# Designing an antibody Fv against a cyanobacterial DUF1257 protein

The surface this antibody covers has two neighboring parts: a strand near the target's N-terminus, with backbone available for hydrogen bonding, and a helical patch bearing a tryptophan and several aliphatic side chains. The target is a DUF1257 domain-containing protein from Cyanophyceae.

Target sequence: MSHFQTLRSKLTDIELLKTCLRELGITVQTNTEVRGAGCQRIQADVVAVLEGGYDIGWSRNPNGSLDLVADLWGVASKHNIAELMSSINQKYMLNKTLTAIQQPGLQHARVQVMMQS

Starting design: VH: QVQLVQSGAEVKKPGASVKVSCKASGYTFTDYDLHWVRQAPGQGLEWMGTISPYRGMSNYAQKFQGRVSMTRDTSTSTVYMELSSLRYEDTAVYYCARFDLIYNPKAPFDSDNYKAYWGQGTLVTVSS VL: QSVLTQPASVSGSPGQSITISCTGTSSDVFLIGGVSWYQQHPGKAPKLMIYEDSKRPSGVSSRFSGSKSGNTASLTISGLQAEDEADYYCFSLISLFTYVFGGGTKLTVL

All structures and outcomes here are predicted by a model, and none is measured in an experiment.

Binder residues are marked heavy-chain or light-chain and numbered sequentially along each chain. In the starting design, CDR-H3 and CDR-L1 pair with the strand at target T6 and R8, while CDR-H1, CDR-H2 and CDR-L3 surround target W73. Each variant is built on and compared with the running best, initially the starting design.

## 1. Light-chain I32K + L96I

Light-chain I32 in CDR-L1 rests against target L7, and light-chain L96 in CDR-L3 meets target I81 and M85. What happens when they become lysine and isoleucine, respectively?

Prediction: The variant ranks far worse, and the starting design stays. The model cannot place the antibody reliably, so the new contacts are unknown. A charge beside target L7 is a plausible cause, but this pair alone cannot separate the mutations.

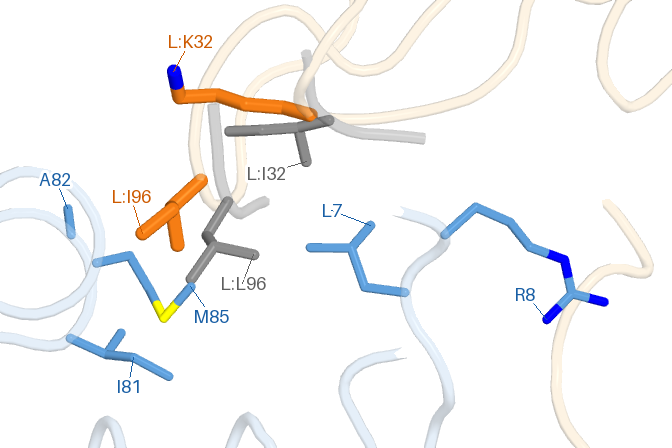
Light-chain I32K + L96I is overlaid on the earlier pose near target L7, I81 and M85, with old side chains gray, new ones orange and target residues blue. Here and below, any dashes link polar atoms that lie close in one sampled model; the text follows the consensus of the predictions, so the two can differ.

## 2. Light-chain I32K

How does lysine fare as the only mutation, replacing the light-chain isoleucine that touches target L7?

Prediction: Predicted binding is greatly reduced, and the mutation is dropped. Again no dependable pose emerges. Lysine is enough to cause a large loss, probably because its charged group would have to shed water beside a leucine that offers nothing in return.

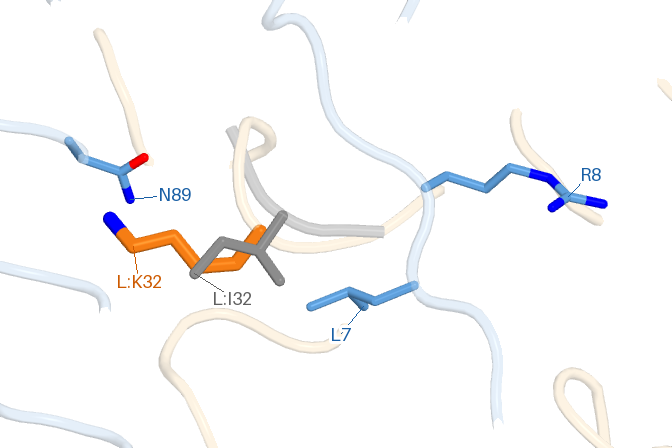
Light-chain I32K is overlaid on the earlier pose beside target L7, R8 and N89.

## 3. Heavy-chain S58I + P105E

Heavy-chain S58 in CDR-H2 only grazes target W73, whereas heavy-chain P105 in CDR-H3 nestles against target F4, Q5 and I42. What follows from isoleucine at the first site and glutamate at the second?

Prediction: The pair is computed to be strongly unfavorable and is not kept. Its binding geometry is uncertain. Exchanging a rigid proline for a charge in largely nonpolar surroundings seems the likelier cause, though neither mutation is tested alone.

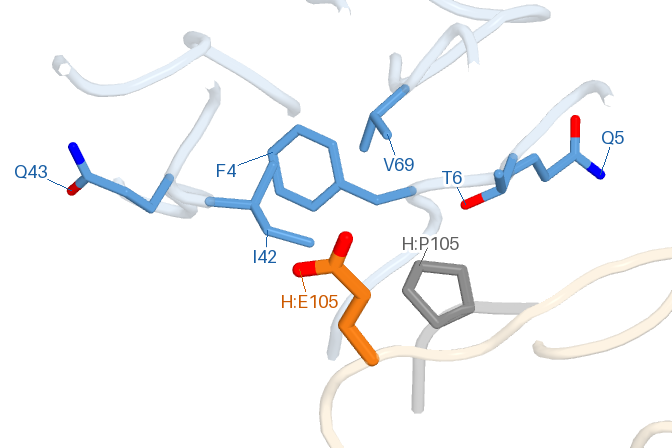
Heavy-chain P105E is superimposed on the earlier pose among target F4, Q5, I42 and V69.

## 4. Heavy-chain Y103R

Heavy-chain Y103 in CDR-H3 lies against target T6, and their backbones share a hydrogen bond. What does arginine do here?

Prediction: This variant is predicted to bind far better and becomes the running best. The backbone bond survives, although the packing at this position does not. Elsewhere, heavy-chain F109 settles against target T6 and R8, and light-chain L31 gains a backbone hydrogen bond with target K10. CDR-H2 gives up contacts with target M1, Y54 and A76. Arginine's own contacts do not explain the gain, which may come from a shift in how the loops sit along the strand.

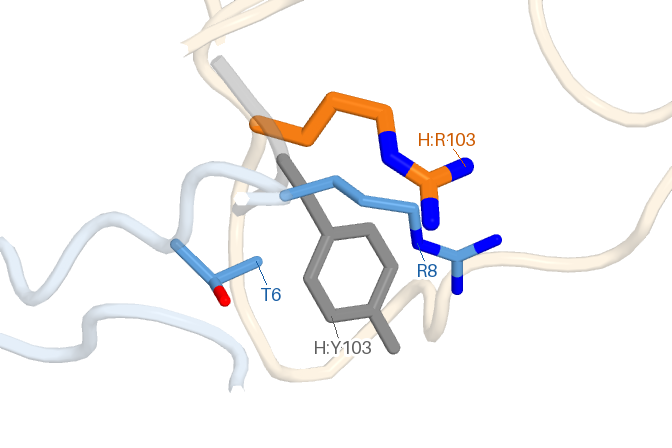
Heavy-chain Y103R is shown with target T6 and R8.

## 5. Light-chain L96I

In the running best, light-chain L96 touches target L68, L72, I81 and M85. How does its isomer isoleucine compare?

Prediction: The variant ranks better, so the mutation is carried forward. Isoleucine retains only the contact with target I81, while heavy-chain Y54 regains target M1. The smaller footprint does not account for the improvement, though branching nearer the backbone may suit this loop. The result also supports lysine as the source of the loss in variant 1.

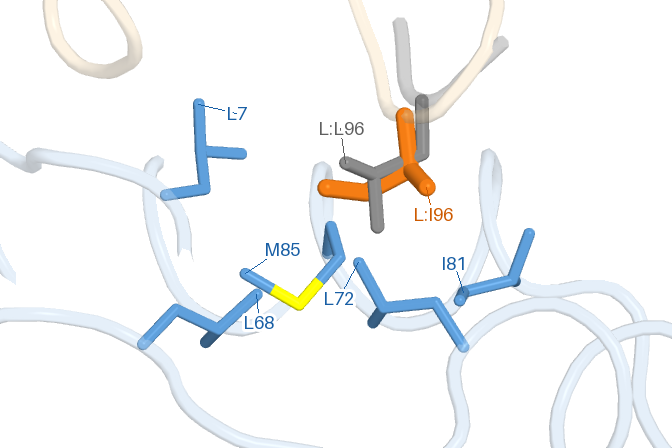
Light-chain L96I appears among target L68, L72, I81 and M85.

## 6. Heavy-chain S52W + Y54L

In CDR-H2, heavy-chain S52 touches target W73, and heavy-chain Y54 contacts target M1 and H3, hydrogen bonding to the latter. What is the effect of tryptophan and leucine in their places?

Prediction: Predicted binding is essentially unchanged, and the running best stands. Tryptophan spans target H3, Q5 and W73, leucine keeps only target M1, and heavy-chain R55 picks up target H3. However, heavy-chain D33 and T50 lose their hold on target W73. The bulky ring appears to trade existing interactions for new ones of similar worth.

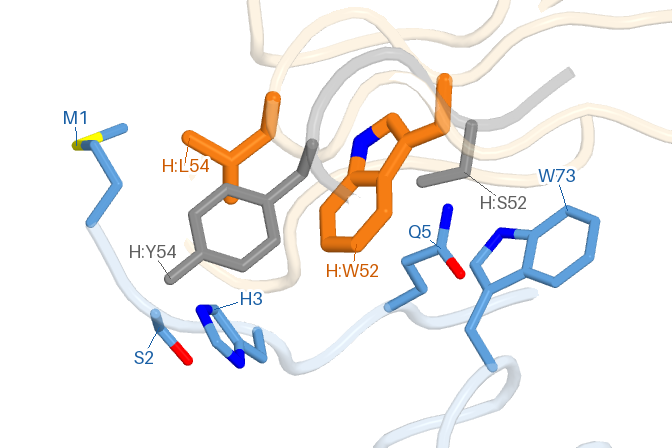
Heavy-chain S52W + Y54L is shown with target M1, H3, Q5 and W73.

## 7. Light-chain E52K

Light-chain E52 in CDR-L2 forms a salt bridge with target R8. What happens when its charge is reversed?

Prediction: The reversal is computed to be unfavorable and is set aside. Lysine puts a positive charge close to target R8, and heavy-chain Y54 loses target M1. Turning attraction into repulsion is the likely explanation.

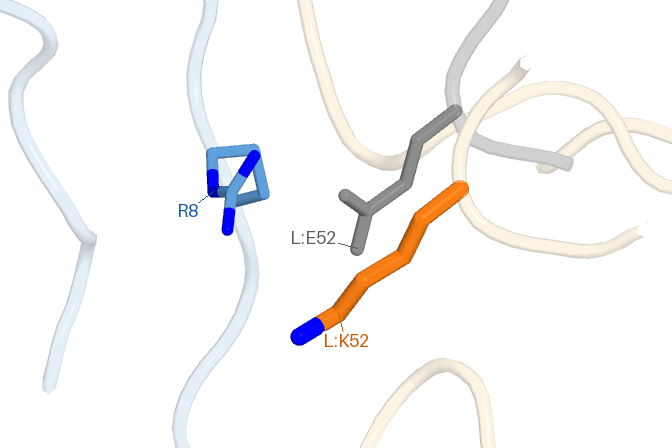
Light-chain E52K is drawn next to target R8.

## 8. Light-chain L31F

Light-chain L31 in CDR-L1 bonds backbone to backbone with target K10 and leans on the helical target residues N89 and M93. How does an aromatic ring fare here?

Prediction: The variant ranks about the same, so leucine stays. Phenylalanine merely brushes target K10, without the hydrogen bond or the helix contacts. Those interactions may therefore contribute little overall.

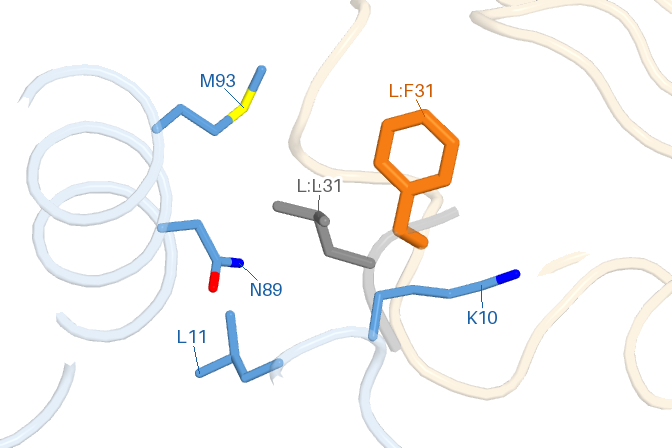
Light-chain L31F is shown near target K10, N89 and M93.

## 9. Light-chain L31I

What if the same leucine, with its contacts to target K10, N89 and M93, becomes isoleucine?

Prediction: The mutation is computed to be neutral and is not adopted. Isoleucine preserves the backbone bond to target K10 and the packing against N89, but misses M93. Together with phenylalanine, this suggests a site that tolerates different hydrophobic shapes.

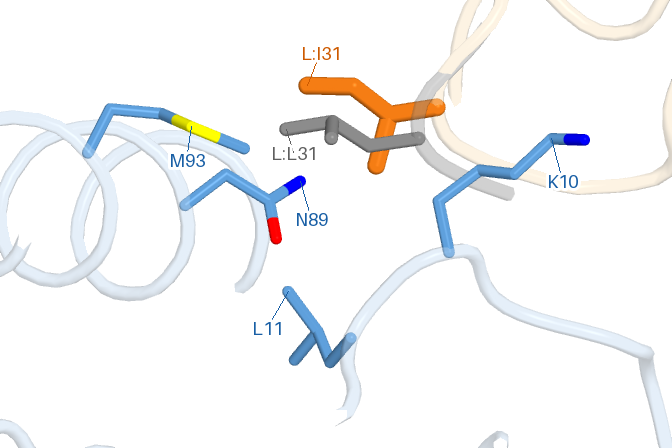
Light-chain L31I appears with target K10, N89 and M93.

## 10. Light-chain I32V

Light-chain I32 sits against target L7. What does shortening it by one carbon do?

Prediction: The variant is predicted to bind about as well, and isoleucine remains. Valine still reaches target L7 and also touches target S9. Unlike lysine, it keeps the site nonpolar, which probably matters more than exact size.

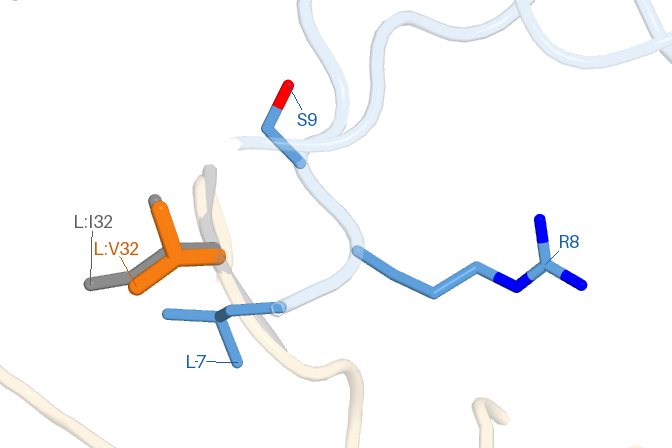
Light-chain I32V is drawn alongside target L7, R8 and S9.

## 11. Heavy-chain N104R

Heavy-chain N104 in CDR-H3 has only a glancing contact with target F4. How does a long, positively charged side chain compare?

Prediction: The ranking hardly moves, leaving the running best in place. Arginine hydrogen bonds to the backbone of target S2, while heavy-chain Y54 loses target M1. A bond to a probably mobile chain end may be worth little, since water competes for it.

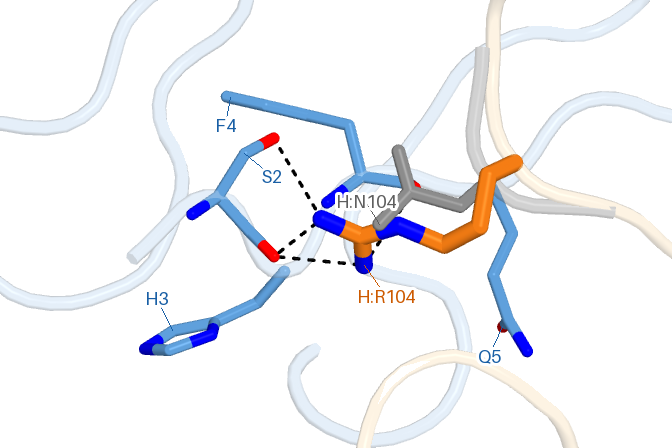
Heavy-chain N104R is shown with target S2, H3, F4 and Q5.

## 12. Light-chain L93S

Light-chain L93 in CDR-L3 presses against target L7. What follows when it becomes a small, polar serine?

Prediction: Predicted binding is sharply reduced, and leucine is retained. Serine makes no lasting contact with the target. It likely leaves a gap beside target L7, the same residue that borders the lysine site of variant 2.

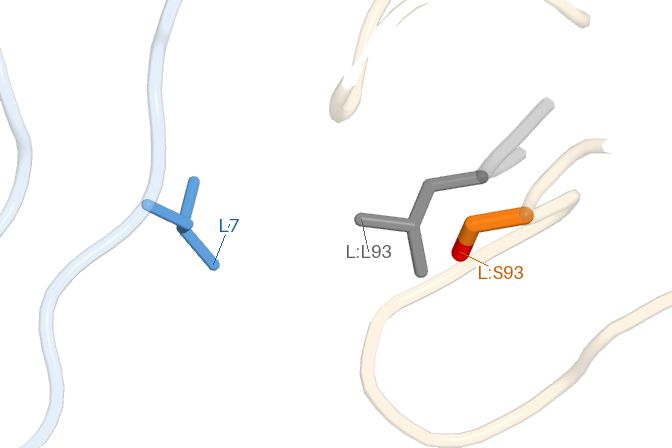
Light-chain L93S is drawn beside target L7.

## 13. Heavy-chain N104P + light-chain F30G

Heavy-chain N104 skims target F4, and light-chain F30 in CDR-L1 skims target K10. What happens with proline at the first position and glycine at the second?

Prediction: The pair ranks better and becomes the running best. Proline lightly touches target F4, Q5 and T6, and glycine remains at the margin of target K10. Packing is lost between heavy-chain Y54 and target M1, light-chain L31 and target M93, and light-chain I32 and target L7, so contacts do not explain the gain. Proline may stiffen CDR-H3, or glycine may let CDR-L1 relax, but neither can be credited separately.

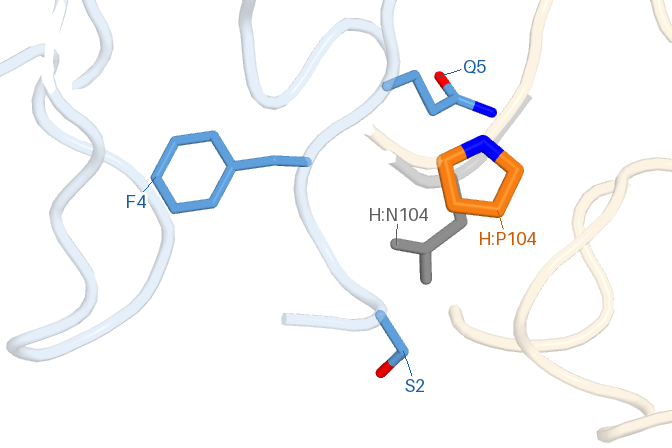
Heavy-chain N104P appears near target S2, F4 and Q5.

## 14. Heavy-chain T30E

Heavy-chain T30 in CDR-H1 has no consistent contact with the target. What does a longer, acidic side chain do?

Prediction: Predicted binding is about the same, and threonine stays. Glutamate just reaches target H3 and probably remains mostly in water, where its charge has little effect.

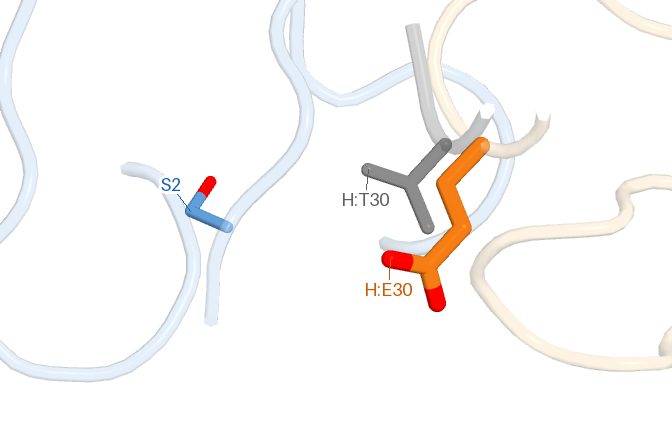
Heavy-chain T30E is shown with target S2.

## 15. Heavy-chain F109Y + light-chain G33A

Heavy-chain F109 in CDR-H3 no longer holds a stable target contact, while light-chain G33 in CDR-L1 shares a backbone hydrogen bond with target R8. What comes of adding a hydroxyl to the first and a methyl to the second?

Prediction: The variant ranks roughly level with the running best and is not kept. Tyrosine grazes target R8, and alanine exchanges the backbone bond for packing against target L7. Light-chain I32 gains a backbone bond with target K10 as light-chain L31 loses its packing there. These exchanges may cancel out.

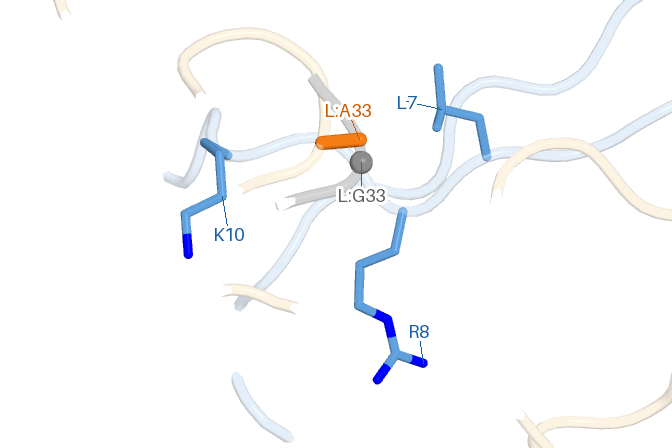
Light-chain G33A is drawn with target L7, R8 and K10.

## The final design

The overall best is variant 13, which carries heavy-chain Y103R + N104P and light-chain F30G + L96I. It ranks far better than the starting design, and its interface is modelled with confidence.

Final sequence: VH: QVQLVQSGAEVKKPGASVKVSCKASGYTFTDYDLHWVRQAPGQGLEWMGTISPYRGMSNYAQKFQGRVSMTRDTSTSTVYMELSSLRYEDTAVYYCARFDLIRPPKAPFDSDNYKAYWGQGTLVTVSS VL: QSVLTQPASVSGSPGQSITISCTGTSSDVGLIGGVSWYQQHPGKAPKLMIYEDSKRPSGVSSRFSGSKSGNTASLTISGLQAEDEADYYCFSLISIFTYVFGGGTKLTVL

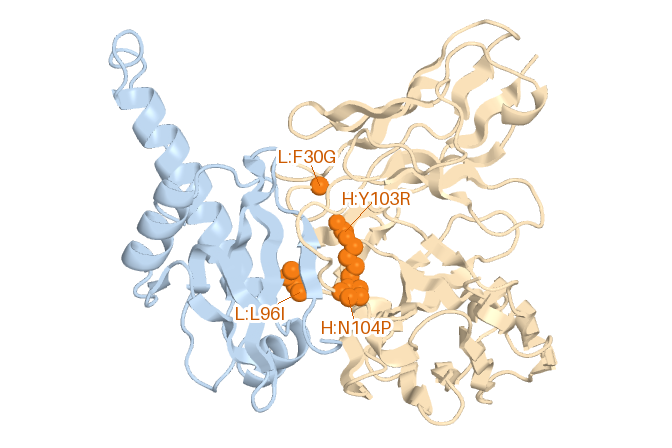
The whole final complex shows the target in pale blue, the binder in pale orange and the side chains that differ from the start as orange spheres.

## What this target wants from a binder

Along the strand, the predictions favor backbone pairing flanked by nonpolar side chains. Heavy-chain R103 and light-chain G33 bond to target T6 and R8, respectively. Light-chain L93 and heavy-chain I102 cover target L7, and heavy-chain P105 meets target F4, Q5 and I42. Arginine is strongly preferred to tyrosine at heavy-chain 103, and heavy-chain P104 with light-chain G30 is favored as a pair, perhaps through loop shape.

The target's basic residues are matched by acids: light-chain E52 pairs with target R8, and light-chain D53, which no variant tests, pairs with target K10. On the helical patch, isoleucine is favored over leucine at light-chain 96, against target I81. Heavy-chain D33, T50, S52, R55 and M57 and light-chain F97 enclose target W73, with heavy-chain R55 also bridging to target D71, although most of this group is untested.

Extra contacts near the target's N-terminus and hydrophobic swaps at light-chain 31 and 32 bring no predicted gain. The predictions argue against lysine at light-chain 32, a small polar residue at light-chain 93, a positive charge at light-chain 52 and, less certainly, glutamate at heavy-chain 105.